A histidine, flanked on its helix by an isoleucine and a leucine, offers a binder both a hydrogen-bonding ring and a nonpolar ledge. It belongs to our target, a bacterial PEP-utilising enzyme mobile domain-containing protein. All the structures and binding effects described here are computed, and none has been measured.

Target sequence: MSGQREIGAGINVMEFAEPITGRTIFLDSPDQVLDFIMSDDVESSIVISRGGTTTFVAPALTAGVRGLMTLQGAPESHLGILSREYGIPCVMSVTFTEGVETSRGEIIPADGTLVTLDIATTPRGRVLIDDGADNG

Starting binder, a 70-residue minibinder: NEEREEELEAMAKEFGFKNKEELKEFFIAIGKYAFNKRKEKLKERANEEEIERLLRLFLLYLAFVKEEFQ

Predicted complex (target, then binder):
């Protein structure tokens, strides 16, 4: 028996009545974006981007990523606009309370973590993880 | 502006590109790759309306890239 717990929250860009689930991947360079969009994992993945330069992860939206989370940024940014136009769930400026530390000291879920985005309302979006781990 | 241009040149150097123009061309190329890959999947479903929408959104992406690299 399992439930879910919240591991982060941020600014939801667009409301979606149903939550979405995917495995996280942190993309921190143009080469990582290229490798990702060449893979077979795009449509099942929720990309995490730092958000310092919004355009280099946007090809993931074009490729049909399951969702997007950013560590910085606002819904009015180019990346926020693109995510709305592509109809892809996006939660921006997410603060995570558990995970691994990046080289810049940010806390994010480890790559491959199965998360659920609760995005039914604005402005707050939630990031959830299953307690029971029966999904992996 | 001058502050944005310096940021782009620093980013290009950080990621191993010669300059911001080379970085810009890389963004255009990977965006085109993503567009073509997604378009091929949509063709398998013969959904012309979704392909046209994808093209419009790709063109918006290109416009944002050009704006950010000015």
């Amino acid at each position: 028996m399992s439930g879910q717990r919240e591991i982060g929250a941020g600014i939801n860009v667009m409301e979606f009545a149903e939550p979405i689930t995917g495995r996280t991947i942190f993309l921190d360079s143009p080469d990582q974006v290229l490798d990702f969009i060449m893979s077979d994992d795009v449509e099942s993945s929720i990309v995490i981007s730092r958000g310092g330069t919004t355009t280099f992860v946007a090809p993931a939206l074009t490729a049909g990523v399951r969702g997007l989370m950013t560590l910085q940024g606002a819904p009015e940014s180019h990346l926020g606009i693109l995510s709305r136009e592509y109809g892809i769930p996006c939660v921006m400026s997410v603060t995570f309370t558990e995970g691994v530390e990046t080289s810049r000291g940010e806390i994010i879920p480890a790559d491959g973590t199965l998360v659920t985005l609760d995005i039914a309302t604005t402005p707050r979006g939630r990031v959830l993880i299953d307690d029971g781990a029966d999904n992996g | 502006n001058e502050e944005r241009e310096e940021e782009l040149e620093a980013m290009a150097k950080e990621f191993g590109f010669k300059n911001k123009e080379e970085l810009k061309e890389f963004f255009i190329a990977i965006g085109k790759y993503a567009f073509n890959k997604r378009k091929e999947k949509l063709k398998e479903r013969a959904n012309e309306e979704e392909i046209e929408r994808l093209l419009r959104l790709f063109l918006l992406y290109l416009a944002f890239v050009k704006e950010e690299f000015q």

At the start, the binder's helix 2 lies across a nonpolar stretch of the target that includes P30, L34, I37 and P59, with the target's acidic E43 at the edge. Helix 3 runs along the target's H78, I81 and L82, and reaches its loop threonines T54 and T55. Each design is made from the best design so far and compared with it.

The first design carries L60R and F64L, both in helix 3, and should bind the target less avidly than the starting binder. R60 gives up the leucine's packing on target L82 for a salt bridge with target E85. F64 covered the target's H78, I81 and L82, whereas the smaller L64 reaches only H78. An exposed ion pair is probably poor compensation for uncovering this ledge, so neither substitution is kept.

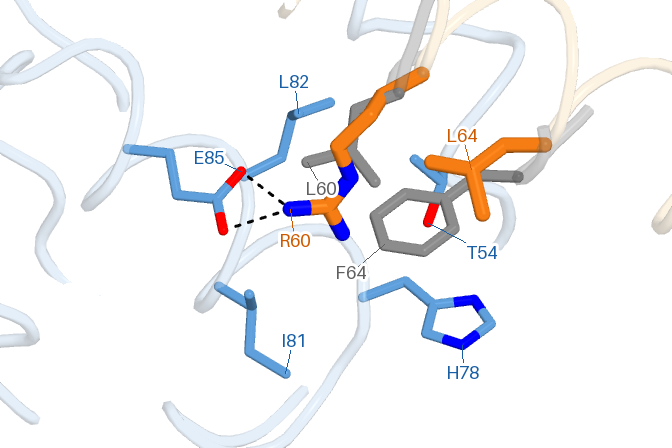
F64L and L60R beside target T54, H78, I81, L82 and E85, with old side chains in gray, new ones in orange and target residues in blue. Dashes in these pictures mark polar contacts in a single prediction; only those that persist from model to model count as bonds in the text.

The next design combines Y33I and F35Y in helix 2 with F64L. The way I read the prediction, this is a non-event for binding. I33 holds target I37 but lets go of target M38, and position 35 only grazes target T62 with either ring. With L60 still beside it, L64 now reaches target L82 as well as H78. Leucine at 64 thus seems tolerable in this company, but the starting binder stays.

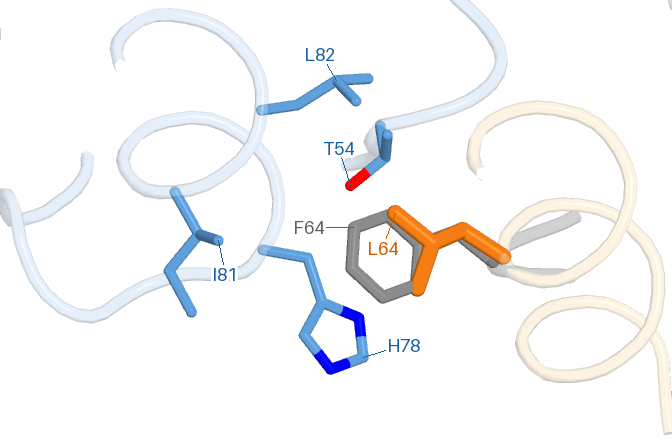
F64L with target T54, H78, I81 and L82.

With M11E in helix 1 and L23Y and R38F in helix 2, predicted binding comes out far weaker than for the starting binder. M11 and L23 were only brushing the target's T53 and P30, respectively, while R38 formed a salt bridge with target E43 that phenylalanine cannot make. The variant has no reliable placement on the target, so there are no new contacts to interpret, and it is dropped.

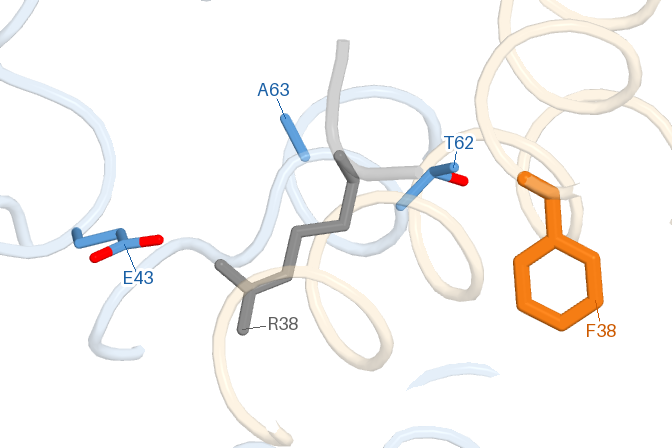
R38F laid onto the earlier design's pose, near target E43, T62 and A63.

In terms of predicted binding, F27E, Y33I and E40N, all in helix 2, make the binder superior to the starting one. E27 still lies against target F56 but loses the old ring's contact with target P30, which binder I30 picks up. I33 again keeps only target I37, and position 40 has no lasting contact either way. Binder R4 also arrives at target T53. Trimming bulky rings may let the helix settle better, though no substitution can be credited alone. This becomes the best design so far.

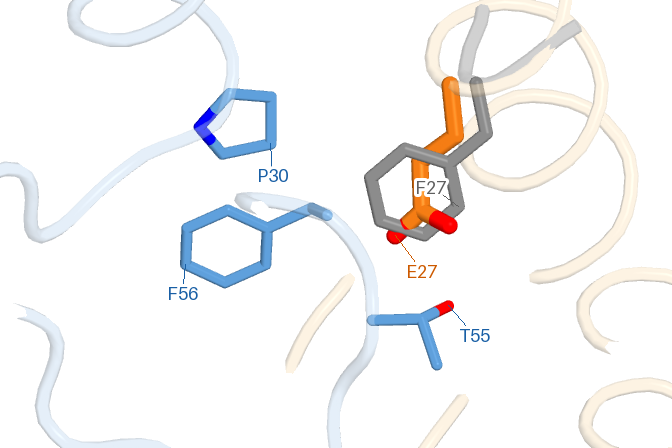
F27E with target P30, T55 and F56.

The mutant with K41P in helix 2 and F58L and Y61R in helix 3 should bind much less avidly than the best design so far. Y61 rested on the target's A58, P59 and L82, while K41 and F58 were peripheral. The binder now takes a different pose, and none of the new residues keeps hold of the target. A charge on a nonpolar patch and a proline in a helix are both plausible causes. The design is discarded.

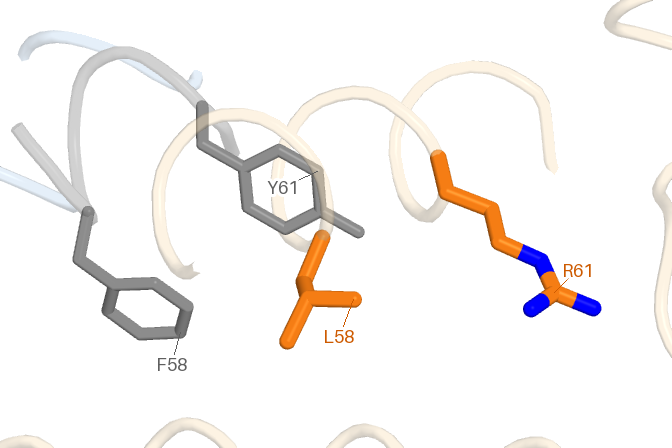
Y61R and F58L, with the old binder laid onto the new pose and no target residue near enough to draw.

As I see it, F15Y in helix 1, R38S in helix 2 and F58Y in helix 3 should leave binding about where it is. Y15 covers the target's S29, P30 and F56 just as phenylalanine did, and Y58 stays marginal. S38 trades the salt bridge with target E43 for a hydrogen bond to the backbone of target T62, which suggests that this bridge is replaceable. Nothing is carried forward.

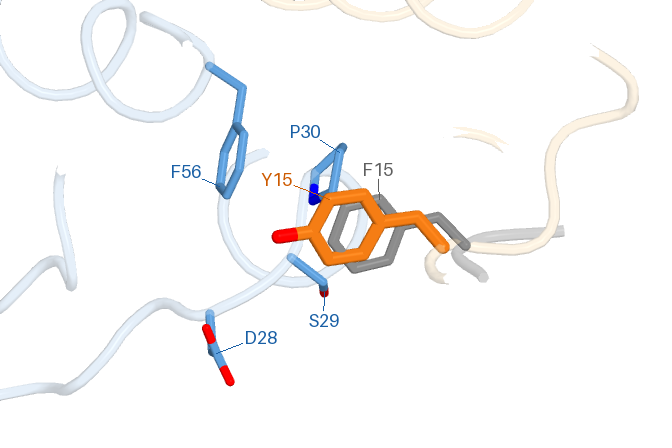
F15Y with target D28, S29, P30 and F56.

With F26G and E27L in helix 2, computed binding comes out stronger than for the best design so far. G26 abandons the ring's contact with target P30, but L27 now touches both that proline and target F56. Leucine suits these nonpolar rings better than a carboxylate does, and losing the neighboring bulk may help it seat. Farther away, binder E68 adds a hydrogen bond to the backbone of target T55. Both substitutions are kept.

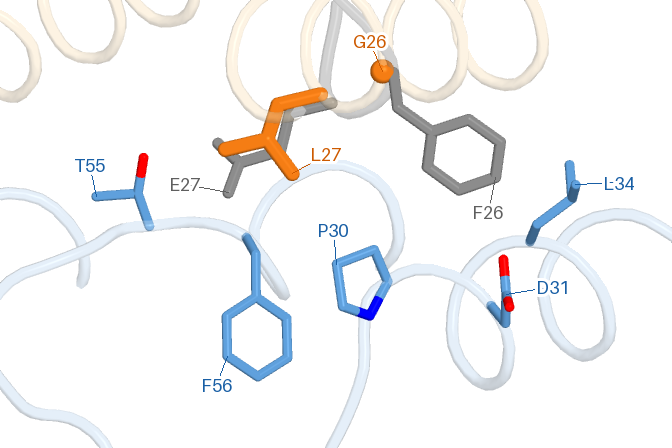
E27L and F26G with target P30, D31, L34, T55 and F56.

On this new background, M11E, L23Y and R38F presumably make the binder inferior to the best design so far. E11 loses methionine's packing on target T54, and Y23 only skims the target's P30 and F56. F38 gives up both the bridge to target E43 and packing on target A63, and hardly reaches target T62. Binder E67 and E68 also lose hydrogen bonds, to target H78 and the T55 backbone respectively. The loss is milder than before, but the trio is again left behind.

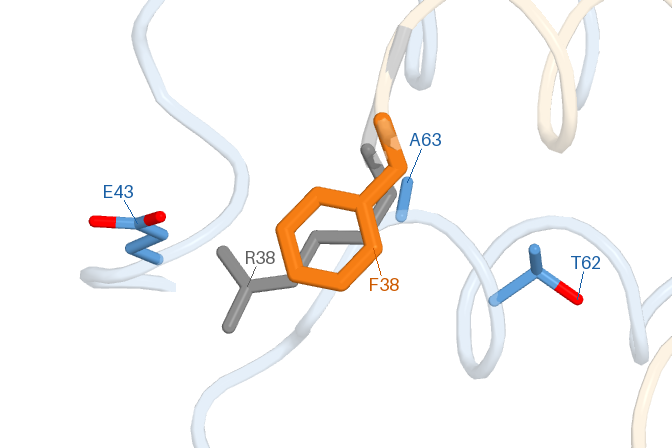
R38F with target E43, T62 and A63.

The mutant with F15I in helix 1, I30L in helix 2 and E68Q in helix 3 should bind far less avidly than the best design so far. F15 and I30 both sat on target P30, with I30 also spanning the target's L34 and P59, and E68 hydrogen-bonded to the target's T55 and H78. The pose shifts, and all three replacements lose steady contact. Even modest changes of shape or charge may add up when they strike several anchors together. None is kept.

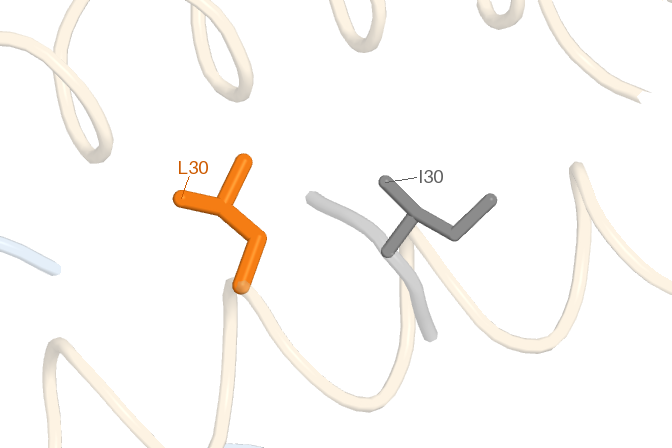
I30L, with the old binder laid onto the new pose and no target residue near enough to draw.

G26F, L27F and I33Y restore the starting aromatics of helix 2, and I read the prediction as a large loss for binding. F26 regains target P30, F27 adds the target's V33 and T55 to what leucine touched, and Y33 recovers target M38, although binder I30 comes off P30. The contacts alone do not explain the result; crowding is one possibility. Since this design differs from the start only by E40N, the earlier gains probably owe much to the smaller residues, which stay.

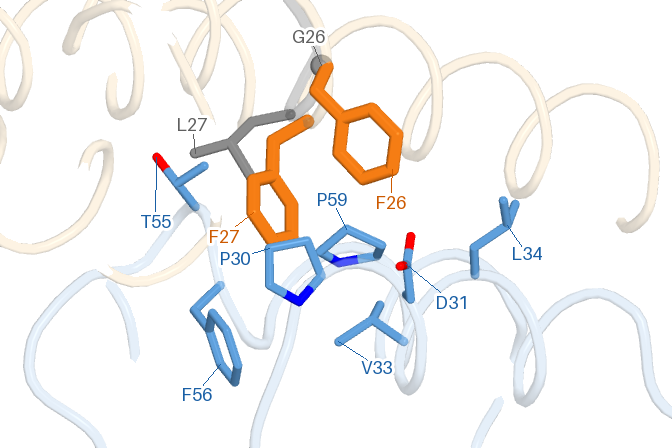
L27F and G26F with target P30, D31, V33, L34, T55, F56 and P59.

With L8R in helix 1, K37A in helix 2 and L60A in helix 3, predicted binding comes out weaker than for the best design so far. Position 8 has no lasting contact before or after. K37 donated hydrogen bonds to the backbone of the target's I37 and S39, which alanine's side chain cannot do, and A60 is too short to cover target L82 properly. Either truncation could account for the loss, and the design is set aside.

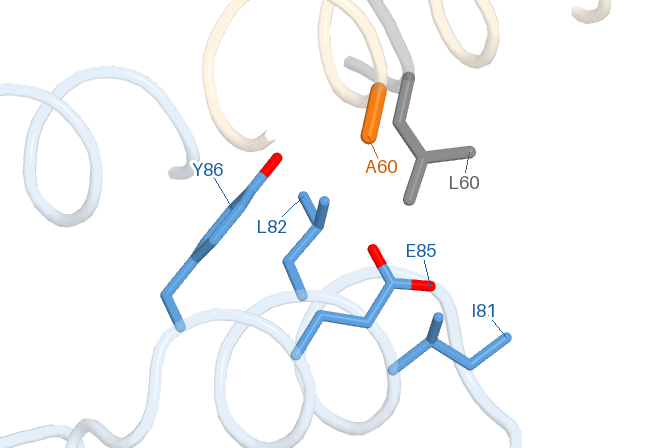
L60A with target I81, L82, E85 and Y86.

L23M and R38Y in helix 2, with L54M in helix 3, presumably leave the binder on par with the best design so far. M23 loses a faint contact with target P30, and M54 remains at the fringe near target T62. Y38 gives up the target's E43 and A63 and only brushes T62. Losing this salt bridge, or putting a ring here, is evidently not always costly. The best design so far is unchanged.

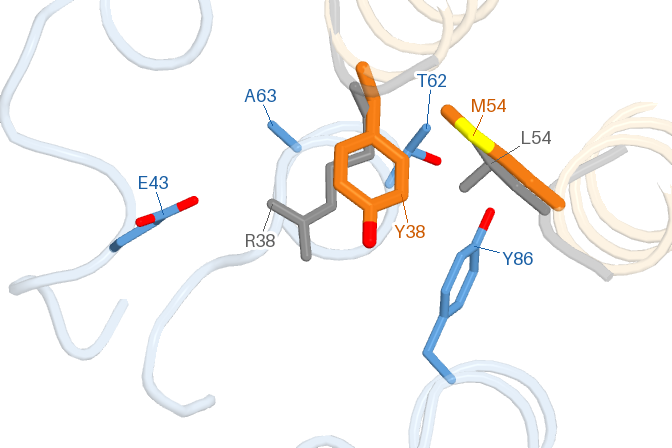
R38Y and L54M with target E43, T62, A63 and Y86.

The mutant with R4S in helix 1 and I30V and A34E in helix 2 should bind far less avidly than the best design so far. R4 hydrogen-bonded to target T53, I30 filled the space by the target's P30, L34 and P59, and A34 nestled among its I37, P59, T62 and A63. No dependable complex is predicted. Forcing a glutamate into alanine's snug spot is my main suspect, though the other two substitutions also shorten side chains at the interface. All three are dropped.

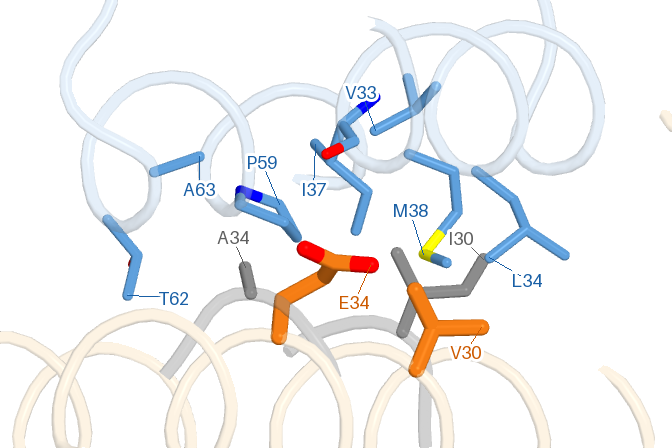
A34E and I30V laid onto the earlier design's pose, with target V33, L34, I37, M38, P59, T62 and A63.

The way I see it, E14R in helix 1 and A34I in helix 2 amount to a large predicted loss for binding. E14 formed a salt bridge with target R104, whereas R14 brings a like charge close to it. I34 touches the same target residues as alanine, but binder M11, F17 and I33 lose their packing on the target's T54, P30 and I37, respectively. Repulsion and a bulkier wedge under helix 2 may both contribute, and neither substitution is kept.

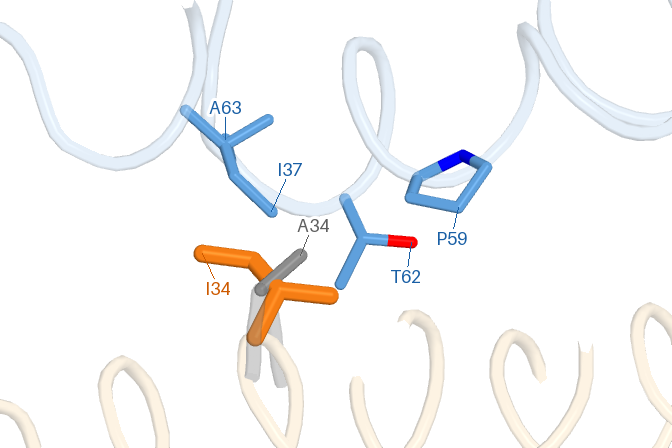
A34I with target I37, P59, T62 and A63.

With G31N, A34W and R38H in helix 2, computed binding comes out far weaker than for the best design so far. G31 lay just within reach of the target's P59 and T62, next to the close-fitting A34, and R38 paired with target E43. The variant finds no convincing pose. Tryptophan probably cannot fit where alanine did, and every larger residue tried at 34 has come with a steep drop, although always alongside other changes. This design is dropped too.

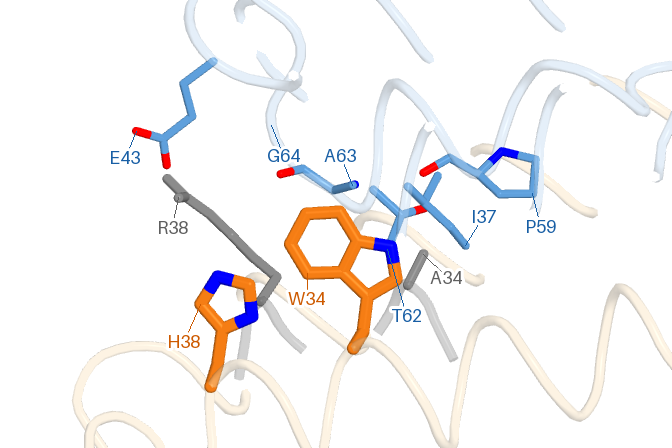
A34W and R38H laid onto the earlier design's pose, with target I37, E43, P59, T62, A63 and G64.

F17V, in the loop after helix 1, and F35Q in helix 2 presumably make the binder far inferior to the best design so far. F17 rested on target P30, while F35 only grazed target T62. The variant cannot be placed with confidence. Such limited contacts hardly explain so large a loss, so the rings may also support the binder's own fold. Both phenylalanines stay.

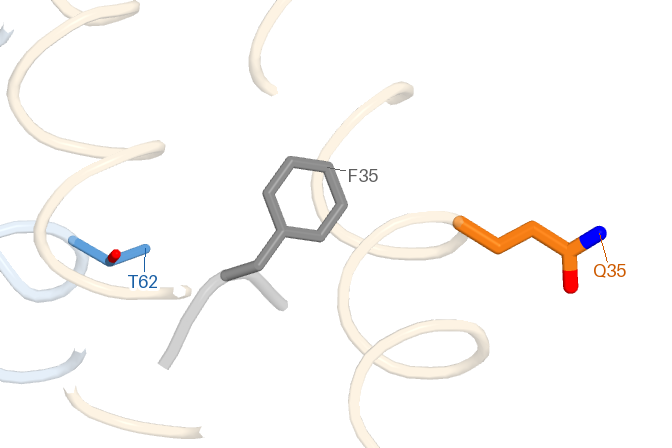
F35Q laid onto the earlier design's pose, near target T62.

The mutant with M11E in helix 1 and the loop substitutions F17Y and A46G should bind more avidly than the best design so far. E11 keeps methionine's packing on target T54 and adds a hydrogen bond to it, and Y17 keeps a ring on target P30. Position 46 stays clear of the target, but neighboring R45 takes over from binder K41 in pairing with target E43. Binder L8 and Y61 also gain the target's T53 and L82, respectively. M11E made no lasting contact alongside L23Y and R38F, so its value seems to depend on context. All three are kept.

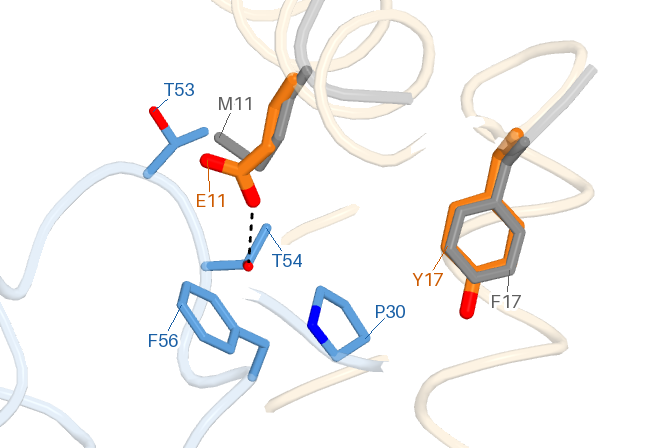
M11E and F17Y with target P30, T53, T54 and F56.

That design is the best overall. It carries M11E, F17Y, F26G, F27L, Y33I, E40N and A46G, has a confidently modelled interface, and is predicted to bind far better than the start.

Final sequence: NEEREEELEAEAKEFGYKNKEELKEGLIAIGKIAFNKRKNKLKERGNEEEIERLLRLFLLYLAFVKEEFQ

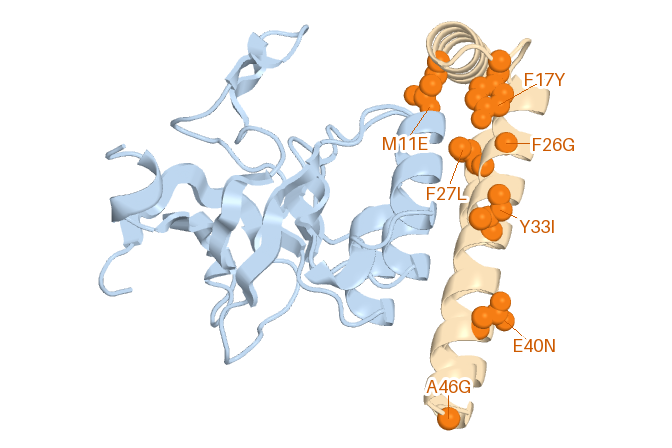
The final complex, with the target in pale blue, the binder in pale orange and side chains that differ from the start as orange spheres.

For this target, the predictions favor a compact nonpolar face on the binder's helix 2: L27 against the target's P30 and F56, I30 across its L34 and P59, I33 on its I37, and a small alanine at 34, with glycine at 26. They favor aromatic rings at binder positions 15 and 17 over target P30, and L60, Y61 and F64 along the ledge around target L82, though leucine at 64 can be tolerated.

Around that core, they favor polar partners: binder E68 for the target's T55 and H78, E11 for its T54, E14 for its R104, and K37 for the backbone near its I37. Arginines at binder positions 38 and 45 suit target E43, but 38 appears negotiable. Because the substitutions came in groups, these preferences are inferences. The predictions argue against enlarging position 34, restoring the rings at 26, 27 and 33 together, stripping those at 17 and 35, putting charges at 60 or 61, or facing target R104 with another positive charge.